The chemical problem at this site, on a GreA/GreB family elongation factor from Pseudopedobacter, was to cover a hydrophobic patch while accommodating the charged and polar groups around it. The binder was a nanobody. Nothing was measured: the structures and the effect of every change were computed.

Target sequence: MKFKVVMENLEVKLSKGVYSLLKDYLKSNSNAMPEFNKQKLAAELEKAEVLTEKTLPEGFVSVNTKLKIEEEQSGKELEFILVEPKKAKQKLNKLSILSPIGVALAGYKSGDKVSWEMPDGIRNYFIKEVTPVVN

Starting nanobody: EVQLVESGGGVVQPGGSLRLSCAASGSVLGVPTMAWYRQAPGKQRELVALINGIGRTTSADSVKGRFTISRVNAKDTVYLQMNSLRPEDTALYYCYMKNTLYRYPQEYWGQGTLVTVSS

Backbone model:
Amino acid sequence: MKFKVVMENLEVKLSKGVYSLLKDYLKSNSNAMPEFNKQKLAAELEKAEVLTEKTLPEGFVSVNTKLKIEEEQSGKELEFILVEPKKAKQKLNKLSILSPIGVALAGYKSGDKVSWEMPDGIRNYFIKEVTPVVN
Amino acid sequence: EVQLVESGGGVVQPGGSLRLSCAASGSVLGVPTMAWYRQAPGKQRELVALINGIGRTTSADSVKGRFTISRVNAKDTVYLQMNSLRPEDTALYYCYMKNTLYRYPQEYWGQGTLVTVSS
């Protein structure tokens, strides 16, 4: 008897480039990922609507977006920019889309509540704002 | 770049109390795991107390009931309240931070603050 994964009713929309990055990430890291994260990411990639960067609606988390999010457990607000892996610069608050928080939130939108398992447990994030940035 | 600065060390009599603080300078993303370690002369560095990003704490058996780690979630500061101090608590106390929000985990150590418990 198979466990039924609890499905979120949230849309997932990804640009072709980000979709490819996440598929490769899942393939390369599946043995090292917590089961919760593996199942979540696999389900998201299966249901994702894959679009071009031009047709991806505003408000969806992707590369070159600035995010304001809230971490539920602490109430702490986080603000950062997601970028291609090669463009990550910690000093400028530019995080790779393949960072733990980038993988967790990619494809979701403003208003979504998303869970991801960090080393110290499952964290819940509320996406408050997603705005495009010019790179 | 994140730097950890400890304070609050000093000389205290047995049975006394001290409160150590560790403040992170620079931009800290999220709520990382923070901890206090100590190293006495001739001994290996040992974990004293740890607080993770969801607020759970762990303490060494030797300090349970006497030391309490805490943090202010809106600040990147961790405290160690040390009560009922004993001579064997004499050590250099180090602040530690591990942030796993980046693609590769980032670890930071402070320079340490000295605690001496003697009459």

Numbering ran sequentially along each chain, without an antibody scheme. All changes were to the binder, and each mutant was built on the parent sequence, the best design up to that point.

## Mutant 1

L101->I/R103->L altered CDR3, where L101 lay against target M118 and R103 against target L98 and S99. The pair counted as an upgrade to predicted binding and was carried forward. Binder I101 now met the target's own I101, while L103 kept the arginine's partners. Leucine may have suited that uncharged surface better, but neither change was tested alone.

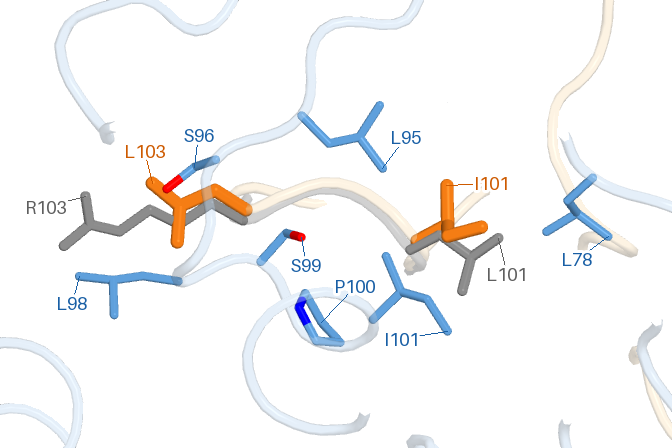
L101->I/R103->L, with old side chains in gray, new ones in orange, and target residues including L98, S99 and I101 in blue. Each close-up shows one of several predicted models, with close polar atoms joined by dashes; some don't hold up in repeat predictions, and the text doesn't count them.

## Mutant 2

I54->A shortened a CDR2 residue that grazed target Q73 and D120 through R123. With alanine included, the binder was expected to underperform the parent sequence, which stayed. No reliable pose emerged, suggesting that even lightly engaged bulk mattered here.

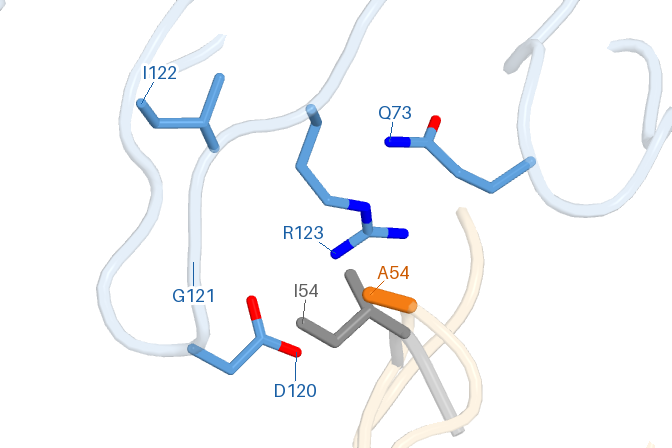
I54->A beside target Q73 and D120 through R123.

## Mutant 3

Y102->K replaced a CDR3 ring resting on target Q90 and L95. This binder was predicted to bind far less avidly than the parent sequence and was dropped. Its placement was uncertain. A flexible, charged lysine probably could not substitute for tyrosine's broad face against the target leucine.

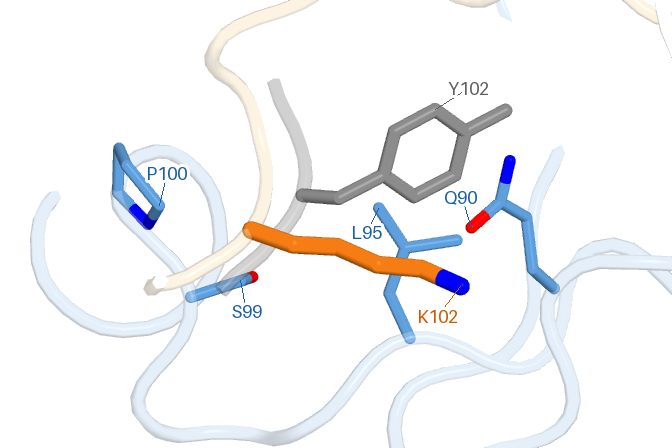
Y102->K laid onto the earlier design's pose, near target Q90 and L95.

## Mutant 4

V31->L/Y102->V changed the same tyrosine along with CDR1 V31, which touched target K76 and made a backbone hydrogen bond to target R123. The pair was flagged as probably much looser in predicted binding and set aside. No dependable pose was found. Losing the ring again was a plausible cause, though the larger leucine may have contributed.

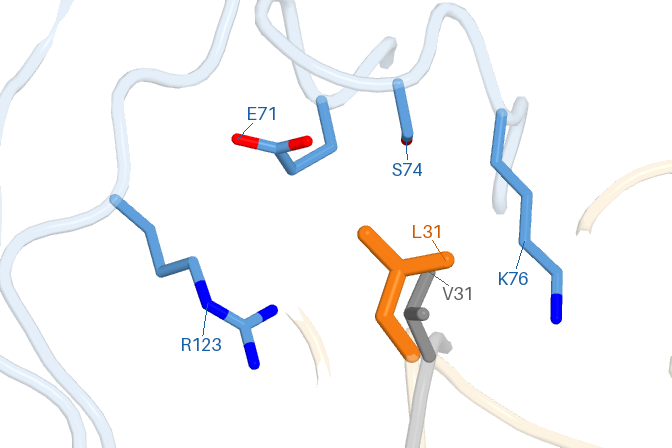
V31->L among target E71, S74, K76 and R123.

## Mutant 5

I101->L/L103->A altered the CDR3 residues lying against target I101, L98 and S99. It amounted to a downgrade in modelled binding and was not kept. Binder L101 returned to target M118, and A103 only brushed target S99 and P100. Alanine was probably too short to cover target L98, although the reversion could also have cost something.

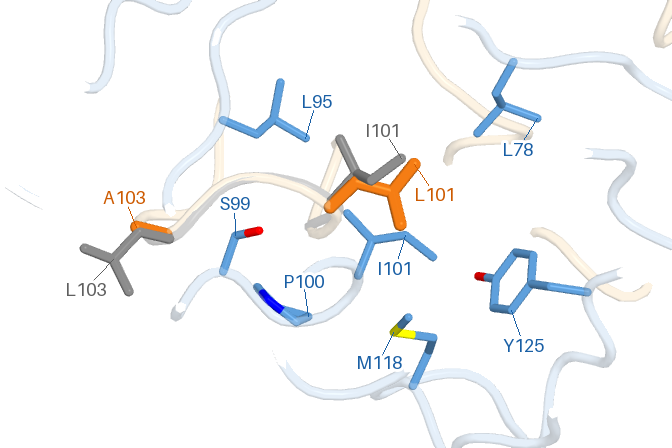
I101->L/L103->A near target S99, P100, I101 and M118.

## Mutant 6

V28->Y/I101->L changed CDR1 V28, which had a backbone hydrogen bond to target K76, and the isoleucine touching target I101. With both included, predicted binding fell far below that of the parent sequence, which was retained. The pose was unresolved. Since binder L101 had allowed a defined pose before, the bulky tyrosine was the likelier cause.

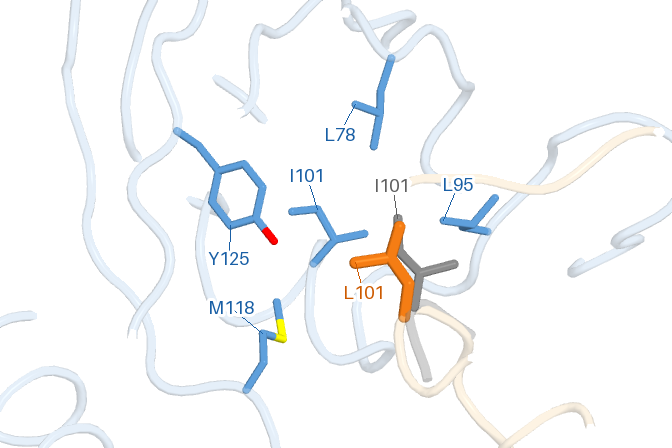
I101->L near target I101, M118 and Y125.

## Mutant 7

Y108->Q replaced a CDR3 tyrosine hydrogen-bonded to target Q90. The mutant was expected to bind about as avidly as the parent sequence and was not adopted. Q108 found no lasting partner, and binder Q106 lost its contact with target Q90. Those interactions apparently contributed little.

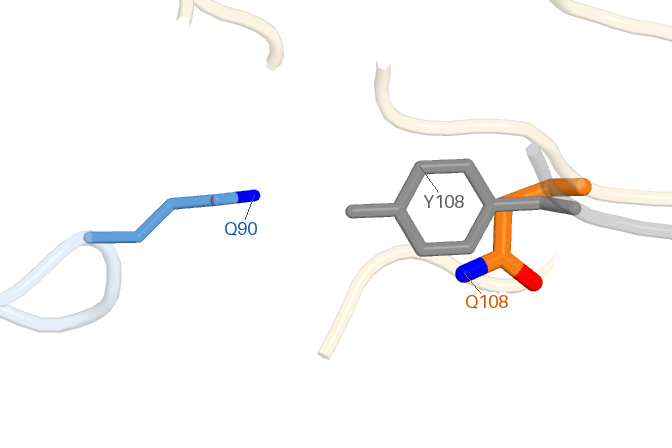
Y108->Q beside target Q90.

## Mutant 8

L29->V trimmed a CDR1 leucine nestled against target L78, F80 and L95. The prediction flagged it as much looser than the parent sequence, and it was discarded. The binder could not be placed reliably. Valine is also hydrophobic, so its shorter reach or its branching near the backbone probably explained the loss.

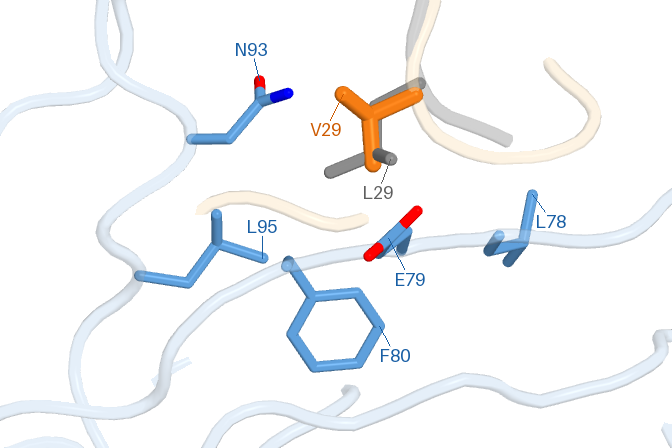
L29->V facing target L78, F80 and L95.

## Mutant 9

G30->Y/N52->W/L103->W put an aromatic residue in each CDR. G30 had made a backbone hydrogen bond to target K76, N52 had touched target D120, and L103 had covered target L98 and S99. The set was a large downgrade to computed binding and was dropped. No trustworthy pose remained. Crowding seemed likely, but could not be traced to one ring.

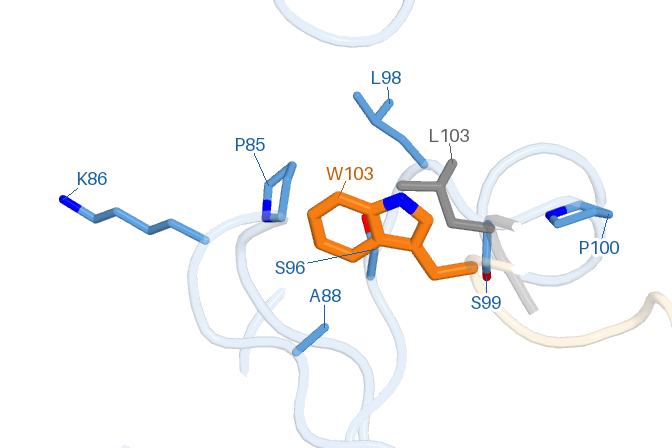
L103->W near target S96, L98, S99 and P100.

## Mutant 10

V31->T swapped a methyl for a hydroxyl in the residue contacting target K76 and R123. With threonine included, the binder was predicted to outbind the parent sequence, and it took over that role.

T31 kept the backbone bond to target R123, added one to target E71, and formed further hydrogen bonds with target E71 and S74. It now leaned on target S74 instead of K76. Elsewhere, binder N52 bonded to the backbone of target D120, and binder I54 settled against target Q73. Threonine probably satisfied this polar edge while preserving valine's compact, branched shape.

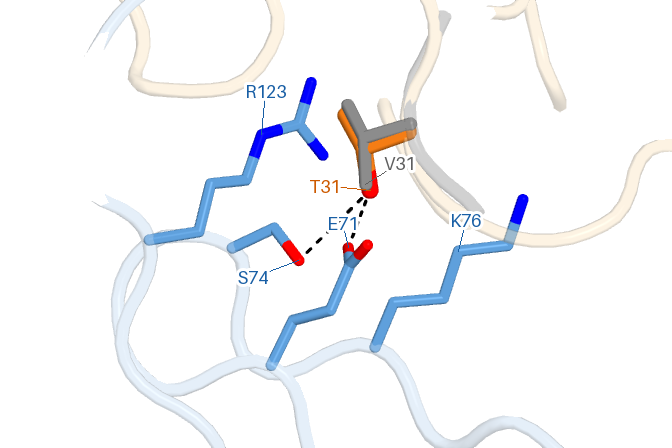
V31->T among target E71, S74, K76 and R123.

## Mutant 11

T31->E/I54->T/Y102->M replaced that hydrogen-bonding threonine, the isoleucine against target Q73 and R123, and the tyrosine on target Q90 and L95. This binder was modelled as far less avid than the parent sequence and was rejected. Its pose was uncertain. Repulsion from target E71, reduced nonpolar bulk and the missing ring were all possible causes.

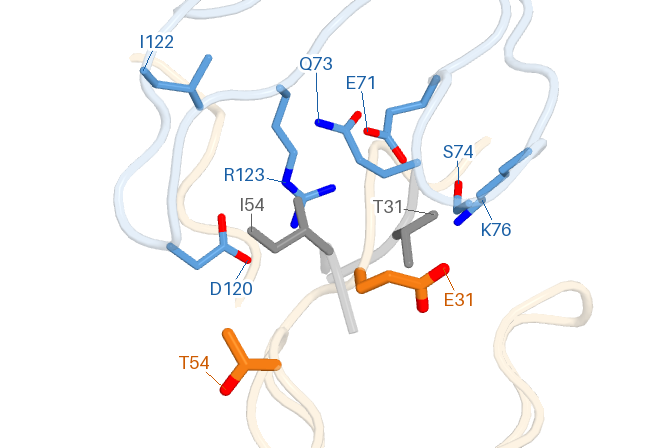
T31->E/I54->T near target E71, Q73, S74 and R123.

## Mutant 12

I54->A/I101->W shrank the side chain against target Q73 and R123 and enlarged the one against target I101. The pair was flagged as probably far looser in computed binding and was not kept. No clear pose emerged. Alanine had already been unfavorable alone, and tryptophan may have added crowding.

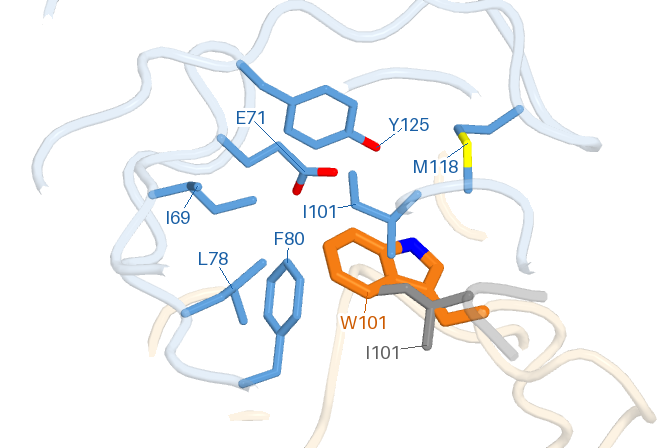
I101->W amid target L78, F80, I101 and M118.

## Mutant 13

I54->L/K98->L/Y108->Q changed the isoleucine touching target Q73 and R123, plus two CDR3 residues that had no persistent target contact in this parent sequence. The set was an upgrade to predicted binding, and all three changes were carried forward.

L54 reached target D120 and G121 as well as Q73 and R123, while binder L98 and Q108 had no steady partners. Binder L103 gained target S96, although the backbone bonds from T31 to target E71 and from N52 to target D120 disappeared. Leucine's broader fit at position 54 was a plausible reason, but an indirect effect through CDR3 could not be excluded.

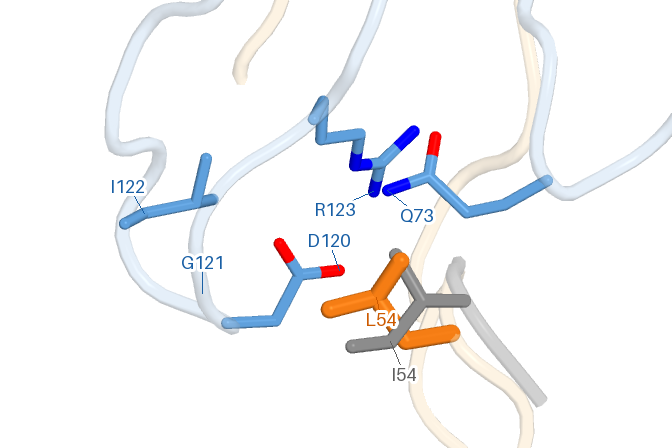
I54->L beside target Q73, D120, G121 and R123.

## Mutant 14

T31->Y/G53->H/L103->K altered the threonine bonded to target E71, S74 and R123, a CDR2 glycine with a backbone bond to target D120, and the leucine on target S96, L98 and S99. With these included, the binder was expected to trail far behind the parent sequence, which stayed. It had no reliable placement. The rings may have disrupted close hydrogen bonds, and lysine may have put charge against a nonpolar contact.

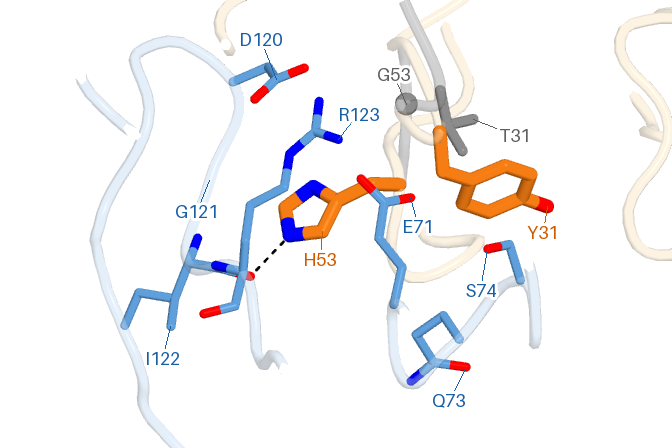
T31->Y/G53->H near target E71, S74, D120 and R123.

## Mutant 15

L29->F/I101->F enlarged the leucine on target L78 and L95 and the isoleucine on target I101. The mutant was predicted to bind much less avidly than the parent sequence and was discarded. F29 added target F80, while F101 left target I101 for M118 and R123. Binder T31 gained contact with target K76 and a hydrogen bond to target R123, and binder L103 lost target S96. The contacts alone did not explain so large a drop, though the rings may have fitted poorly.

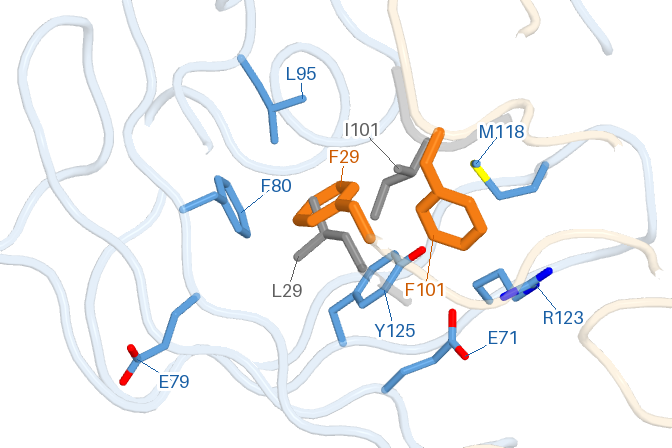
L29->F/I101->F near target F80, L95, M118 and R123.

## Mutant 16

L54->K put a charge in place of the leucine spanning target Q73, D120, G121 and R123. It was flagged as far looser in predicted binding and was not kept. K54 hydrogen-bonded to the backbone of target I122 but lost leucine's packing. That bond was probably poor compensation, and target R123 may have repelled the lysine despite the acidic D120 nearby.

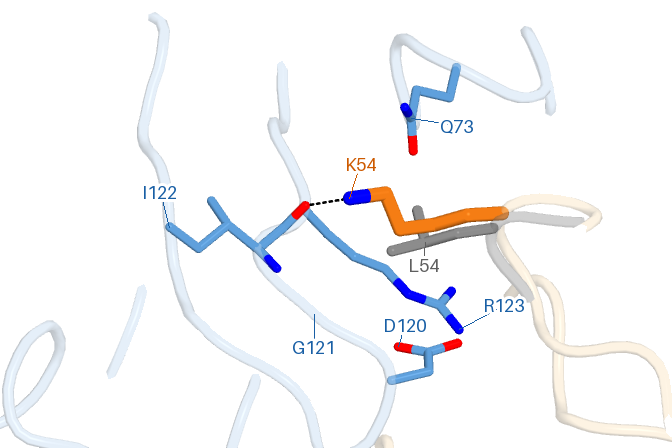
L54->K beside target D120, I122 and R123.

## What the predictions favored

The best design was mutant 13, carrying V31->T/I54->L/K98->L/L101->I/R103->L/Y108->Q. Its predicted binding was far better than that of the starting nanobody, and its interface was modelled with moderate confidence.

Final sequence: EVQLVESGGGVVQPGGSLRLSCAASGSVLGTPTMAWYRQAPGKQRELVALINGLGRTTSADSVKGRFTISRVNAKDTVYLQMNSLRPEDTALYYCYMLNTIYLYPQEQWGQGTLVTVSS

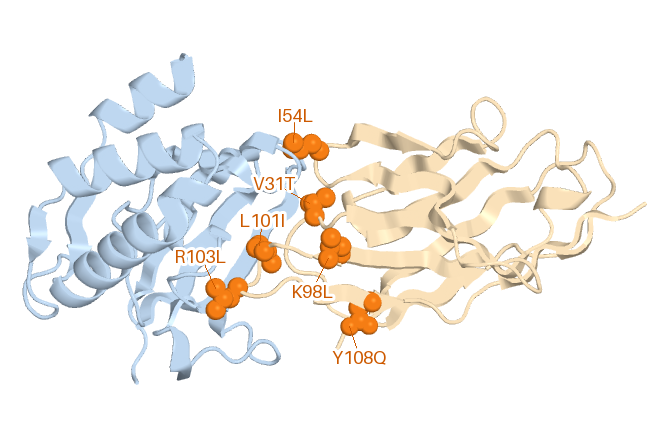
The final complex, with the target in pale blue, the binder in pale orange, and side chains that differ from the start as orange spheres.

On the hydrophobic patch, the predictions favored binder L29 against target L78 and L95, Y102 over target Q90 and L95, and medium aliphatic side chains at binder positions 101 and 103, facing target I101 and L98. At the polar edge, they favored a small hydroxyl-bearing residue, T31, beside target E71 and S74, and leucine or isoleucine at binder position 54. The best design also retained backbone bonds from V28 and G30 to target K76 and from G53 to target D120, plus a salt bridge from framework D76 to target K76.

The predictions argued against shortening binder residues 29 or 54 and against lysine at 54 or 102. Every mutant that introduced aromatic rings also fared much worse, although each carried several changes. Overall, the modelled site preferred close matches in size, with polar groups placed where partners were available.